The starting design was a 64-residue minibinder that laid two helices across the strands and loops of its target, a ubiquitin-like domain-containing protein from Cyprinodon variegatus. Nothing was measured in a lab: structures and outcomes alike were computed.

Target: MIYQIVVLGAKGGDLTIDLCTYQEEMERLTVMNLKQKIAESLTEKAGGECLVRDMRLIFGNKTLEEKKRLLDYGIQHLSRIHMVIPLDGGLLL

Starting design: PSDAYYMYRKFLPIFNLQMQGRSHLSRQETLEYLKEVYEIIKNLDPEFGRRKRGEMERKIRILQ

Computed backbone of the complex, before any changes:
Amino acid sequence: MIYQIVVLGAKGGDLTIDLCTYQEEMERLTVMNLKQKIAESLTEKAGGECLVRDMRLIFGNKTLEEKKRLLDYGIQHLSRIHMVIPLDGGLLL
Amino acid sequence: PSDAYYMYRKFLPIFNLQMQGRSHLSRQETLEYLKEVYEIIKNLDPEFGRRKRGEMERKIRILQ
């Protein structure tokens, strides 16, 4: 099974990110890993490192902390995660 | 600026694109997205949510 999440951007666009294929790997993924995967998907349109540094991810009523695991927030297959960039964003999504 | 403010900055453009006929989302998809953003704003910052409540609820109503 391919574990995926849906990233929601500023213009209402969404981006489905493939995370992994194994449950054990899914249980180890951190918010930093997720930011890196999102940045990789967007790298050809913007600098990947800048995106990771400035990117904020919001799930439910919480801003995601980079050191925490996705599992710590209850993030599952096809969870909807909002992405915001504090600088003049609205970039790609 | 708080995360609620940045979420609010998502609300307006999404609504405006739908009203202009320039959205790649259907009317129903836009409605569901705006409702989700509204709930998130209220949870992240209830005072900011109260301050923007009238506007956000009116715009959601327009799409219903």

On the binder's first helix, D3 and R9 formed salt bridges with target R56 and D88, while Y6, M7 and K10 covered a largely nonpolar patch around target I58, H82 and V84. Binder I14, H24 and L25 met the target's A10 to G13 stretch. The second helix, from Y33 to L44, ran past target L8, R80, H82 and N61. This design was the first incumbent, the best so far, on which mutants were built.

The first mutant combined Y to E at position 6 with L to M at position 44. The tyrosine had rested on target V84 and P86, the leucine on target I58 and N61. The predicted interface was worse than the incumbent's. No reliable pose emerged. A charge beside nonpolar residues may have been costly, but neither mutation was isolated.

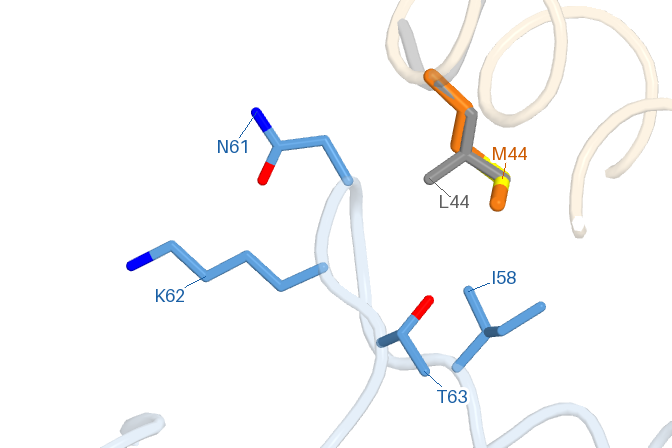
L to M at position 44, overlaid on the earlier pose, with the old side chain gray, the new one orange and target I58, N61, K62 and T63 blue. Each close-up shows one of several predicted models, with close polar atoms joined by dashes; the text goes by what most predictions agree on, which may be fewer bonds.

Next, Y to L at position 6 alone replaced the ring lying on target V84 and P86. Set against the incumbent, this mutant was a stronger predicted binder, and it took over. Leucine kept both contacts and reached target R56, which also gained a hydrogen bond from the backbone of binder P1, although binder H24 and L44 lost their contacts. In this background, the smaller side chain may have let the helix settle differently.

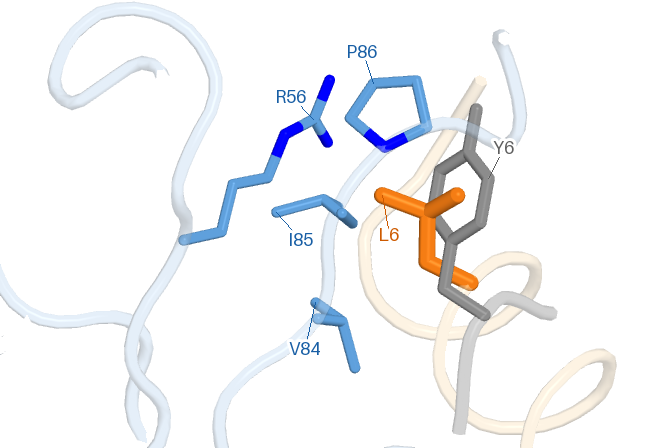
Y to L at position 6, with target R56, V84 and P86.

D to H at position 3 replaced an aspartate that paired with target R56 and hydrogen-bonded to target T63. The mutation was expected to weaken the complex greatly, and was dropped. The binder could not be placed with confidence, plausibly because a mostly neutral histidine cannot supply the charge that arginine attracts.

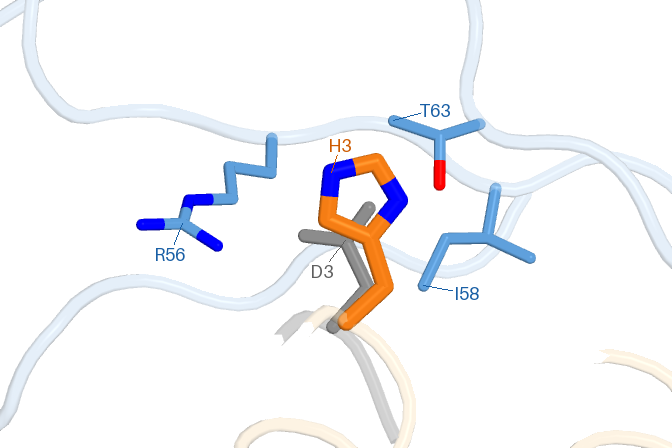
D to H at position 3, overlaid on the earlier pose, with target R56, I58 and T63.

K to N at position 10 came with Y to R at position 33. The lysine had touched target A10 and V84 and hydrogen-bonded to H82 and the L8 and M83 backbones. The tyrosine had lain against target L8, G12 and H82, bonding to the G9 backbone. The modelled hold on the target was tighter, and both mutations were kept. Binder N10 retained target A10 and M83. Binder R33 touched target L8, bonded to the G12 backbone and formed a salt bridge with D14, despite the like charge of nearby target R80. That bridge may have helped, though the credit belonged to the pair.

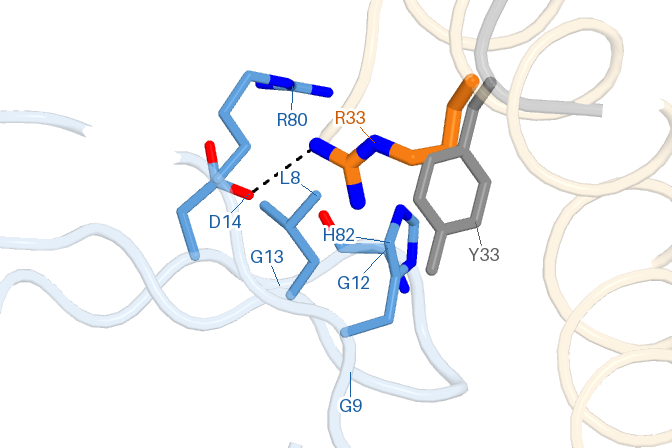
Y to R at position 33, with target L8, G12, D14, R80 and H82.

M to F at position 7 altered a first-helix residue nestled against target I58, H82 and V84. For predicted binding it was severely detrimental, so methionine stayed. Phenylalanine met the same residues, but binder N10 lost its bond to the target M83 backbone. A rigid ring probably fitted this patch less well than a flexible chain.

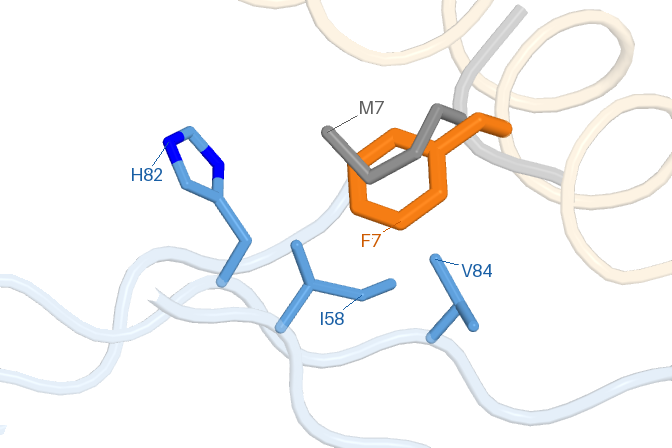
M to F at position 7, with target I58, H82 and V84.

D to Y at position 3 and N to Y at position 43 changed the partner of target R56 and T63 and a residue touching target N61. Predicted affinity trailed the incumbent's by a wide margin. Binder Y3 lay against target R56, I58 and T63 without the salt bridge or hydrogen bond, and binder Y43 still met target N61. Contacts with target A10, K11 and G12 were also lost. The missing aspartate was the likelier cause, given the histidine result.

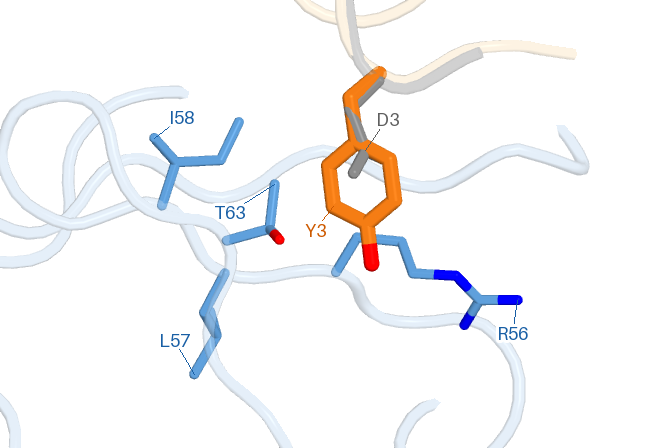
D to Y at position 3, with target R56, I58 and T63.

D to A at position 3 was paired with L to W at position 25, replacing the acid facing target R56 and a loop leucine resting on target G12. The computed interface was far worse than the incumbent's, with no dependable pose. Losing the salt bridge could have sufficed, so the tryptophan's effect remained unknown.

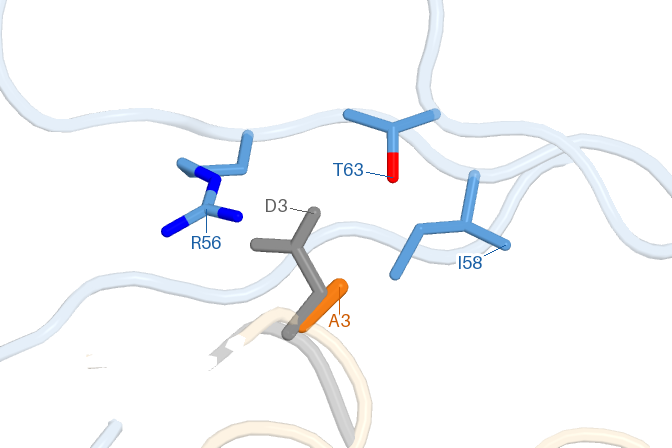
D to A at position 3, with target R56, I58 and T63.

I to T at position 14 accompanied E to D at position 36. The isoleucine had touched target G12, and the glutamate had bridged to target R80 and hydrogen-bonded to target H82. Compared with the incumbent, this was a weaker predicted binder and was set aside. Threonine made no lasting contact, while aspartate kept the H82 bond but lost R80. Binder R9 and N10 also lost bonds to the target backbone. Shorter reach at either position could explain the decline.

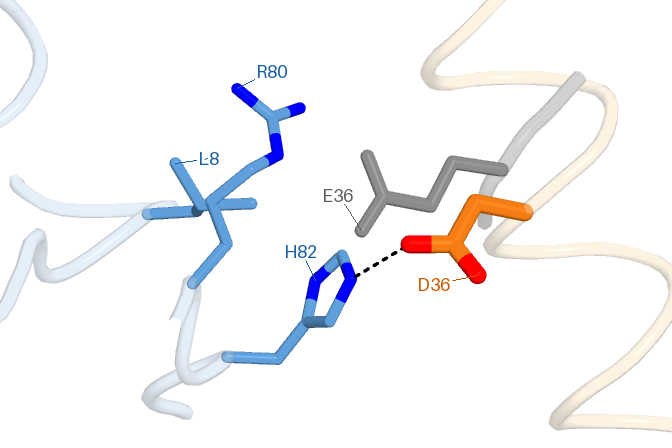
E to D at position 36, with target L8, R80 and H82.

P to K at position 13 exchanged a first-helix proline that touched target A10. It was expected to leave the complex about as stable, and the incumbent stood. Lysine found no steady partner, and binder N10, L17 and L25 lost contacts with target A10, K11 and G12. Proline often strains a helix, but removing it was apparently not enough.

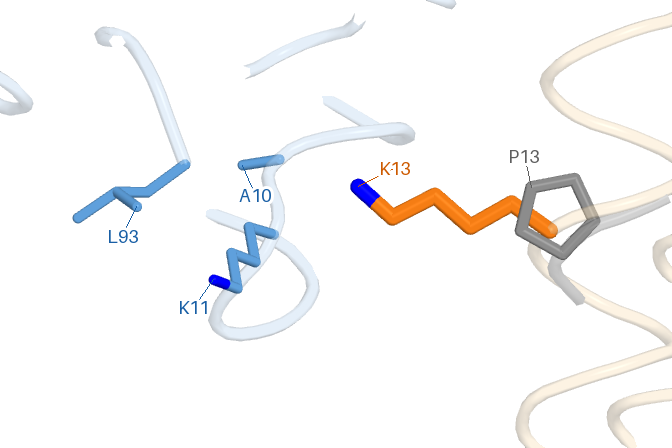
P to K at position 13, with target A10, K11 and L93.

The next change was L to Q at position 25, in the loop over target G12. The modelled hold was looser, so leucine remained. Glutamine still touched G12 and added a hydrogen bond to its backbone, but binder N10 lost its bond to target M83 and binder L17 left target K11. The new bond may not have repaid the cost of stripping water from an amide.

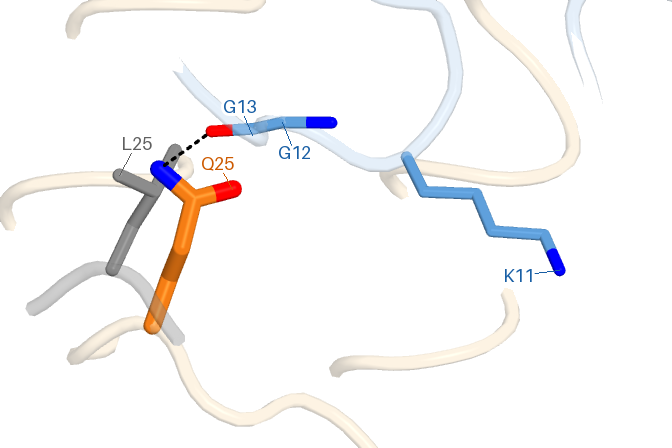
L to Q at position 25, with target K11, G12 and G13.

P to M at position 13 again replaced the proline beside target A10. For predicted binding it was beneficial, and the mutant became the incumbent. Methionine simply touched A10 too, so the contacts did not explain the gain. Unlike lysine, it may have combined a better helix with continued nonpolar packing.

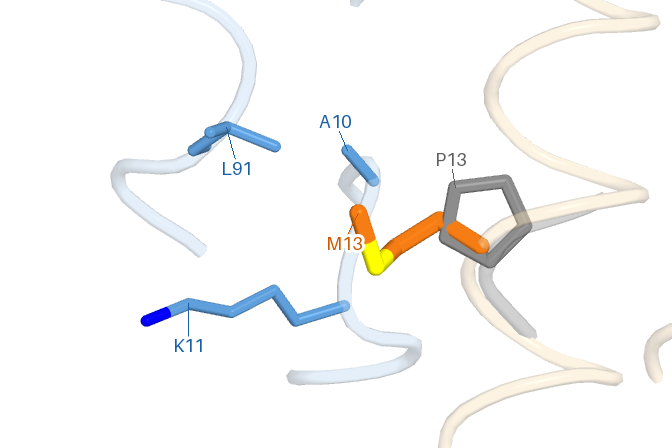
P to M at position 13, with target A10, K11 and L91.

L to V at position 6 shortened the side chain lying on target R56, V84 and P86. Predicted affinity roughly equalled the incumbent's, and leucine was retained. Valine gave up P86, and binder N10 traded target A10 and M83 for V84, while binder M13 and I14 picked up target L91 and A10. Gains and losses seemed to cancel.

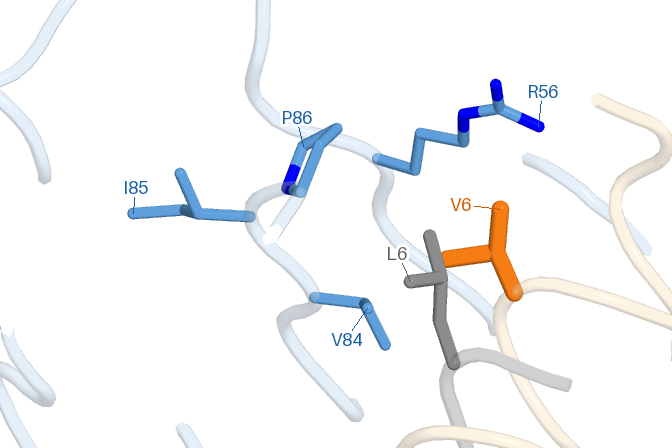
L to V at position 6, with target R56, V84 and P86.

I to T at position 40 changed a second-helix residue leaning on target H82. The predicted interface was better than the incumbent's, and the mutation was carried forward. Threonine kept the contact and added a hydrogen bond to H82, while several other contacts shifted. A small, branched side chain with a hydroxyl probably suited the histidine's partly polar ring.

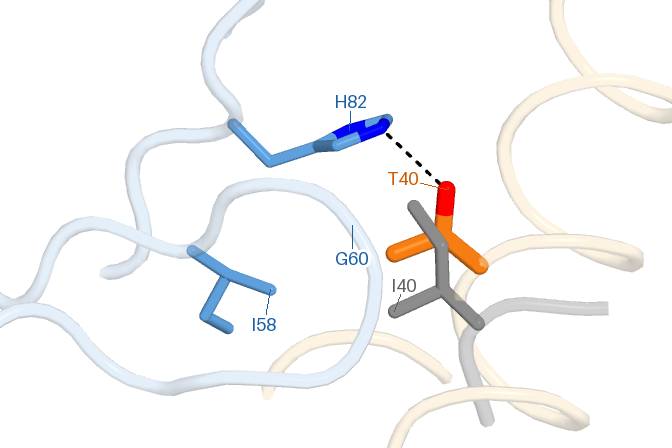
I to T at position 40, with target I58, G60 and H82.

L to I at position 25 reshaped the loop contact with target G12. Set against the incumbent, the mutant was predicted to bind about equally and was not adopted. Isoleucine still covered G12, and binder R33 gained contact with target L8. Either nonpolar isomer appeared adequate.

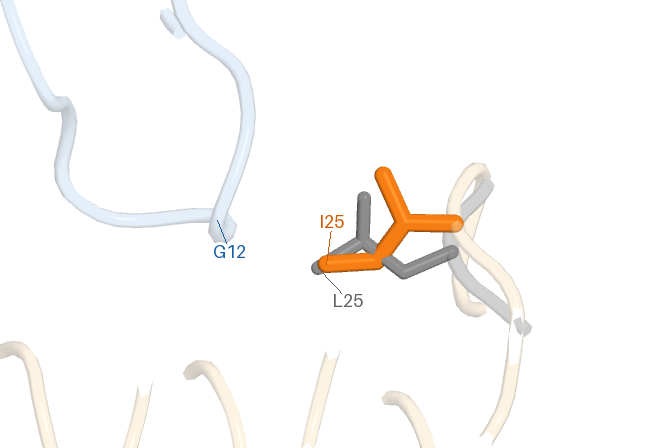
L to I at position 25, with target G12.

L to R at position 17 and E to Q at position 36 replaced a leucine against target K11 and the glutamate bridging to target R80. Together they were expected to weaken the complex sharply, and both were discarded. Arginine still met K11, but glutamine only grazed target L8, R80 and H82. The lost salt bridge, a positive charge beside lysine, or both could have been responsible.

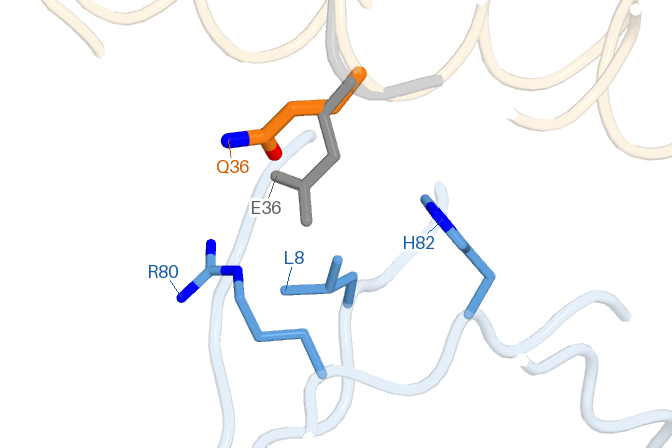
E to Q at position 36, with target L8, R80 and H82.

L to Y at position 6 restored the original residue where leucine touched target R56, V84 and P86. The modelled hold was neither clearly tighter nor looser, so leucine stayed. Tyrosine met only V84 and P86, binder P1 lost its bond to target R56, and binder R33 stopped packing against target G12. Leucine's earlier advantage apparently depended on the surrounding sequence.

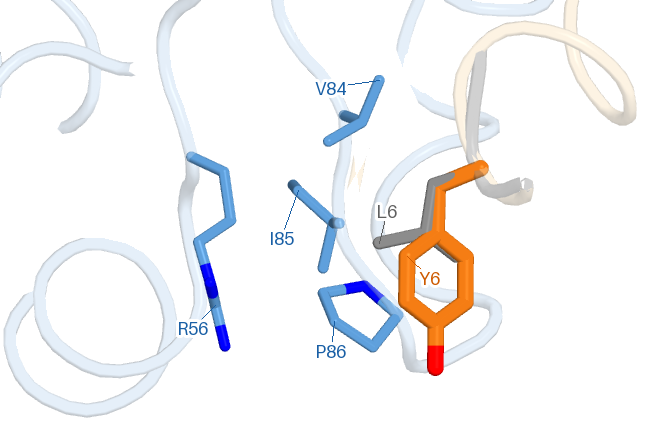
L to Y at position 6, with target R56, V84 and P86.

The best design overall carried Y to L at position 6, K to N at position 10, P to M at position 13, Y to R at position 33 and I to T at position 40. Its interface was confidently predicted and ranked far above the start.

Final design: PSDAYLMYRNFLMIFNLQMQGRSHLSRQETLERLKEVYETIKNLDPEFGRRKRGEMERKIRILQ

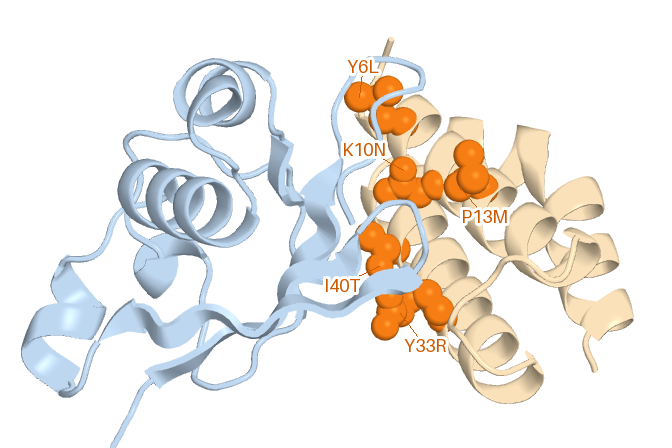
The final complex, with the target pale blue, the binder pale orange and side chains that differ from the start as orange spheres.

The predictions favored a binder with charged partners around a nonpolar centre. Aspartate at position 3 served target R56 and T63, and every mutant lacking it fared far worse. Glutamate at 36 faced target R80 and arginine at 33 faced target D14, although these, like asparagine at 10, were judged only in double mutants. The centre favored flexible methionine at 7 and hydrogen-bonding threonine at 40, both against target H82, while position 6 accepted leucine, valine or, in the final background, tyrosine. Along target A10 to G12, the preference was for methionine at 13 and leucine or isoleucine at 25, with isoleucine at 14 and leucine at 17 supported less directly. The predictions argued against removing or shortening the acids, placing phenylalanine at 7, or trading the nonpolar side chain at 25 for glutamine.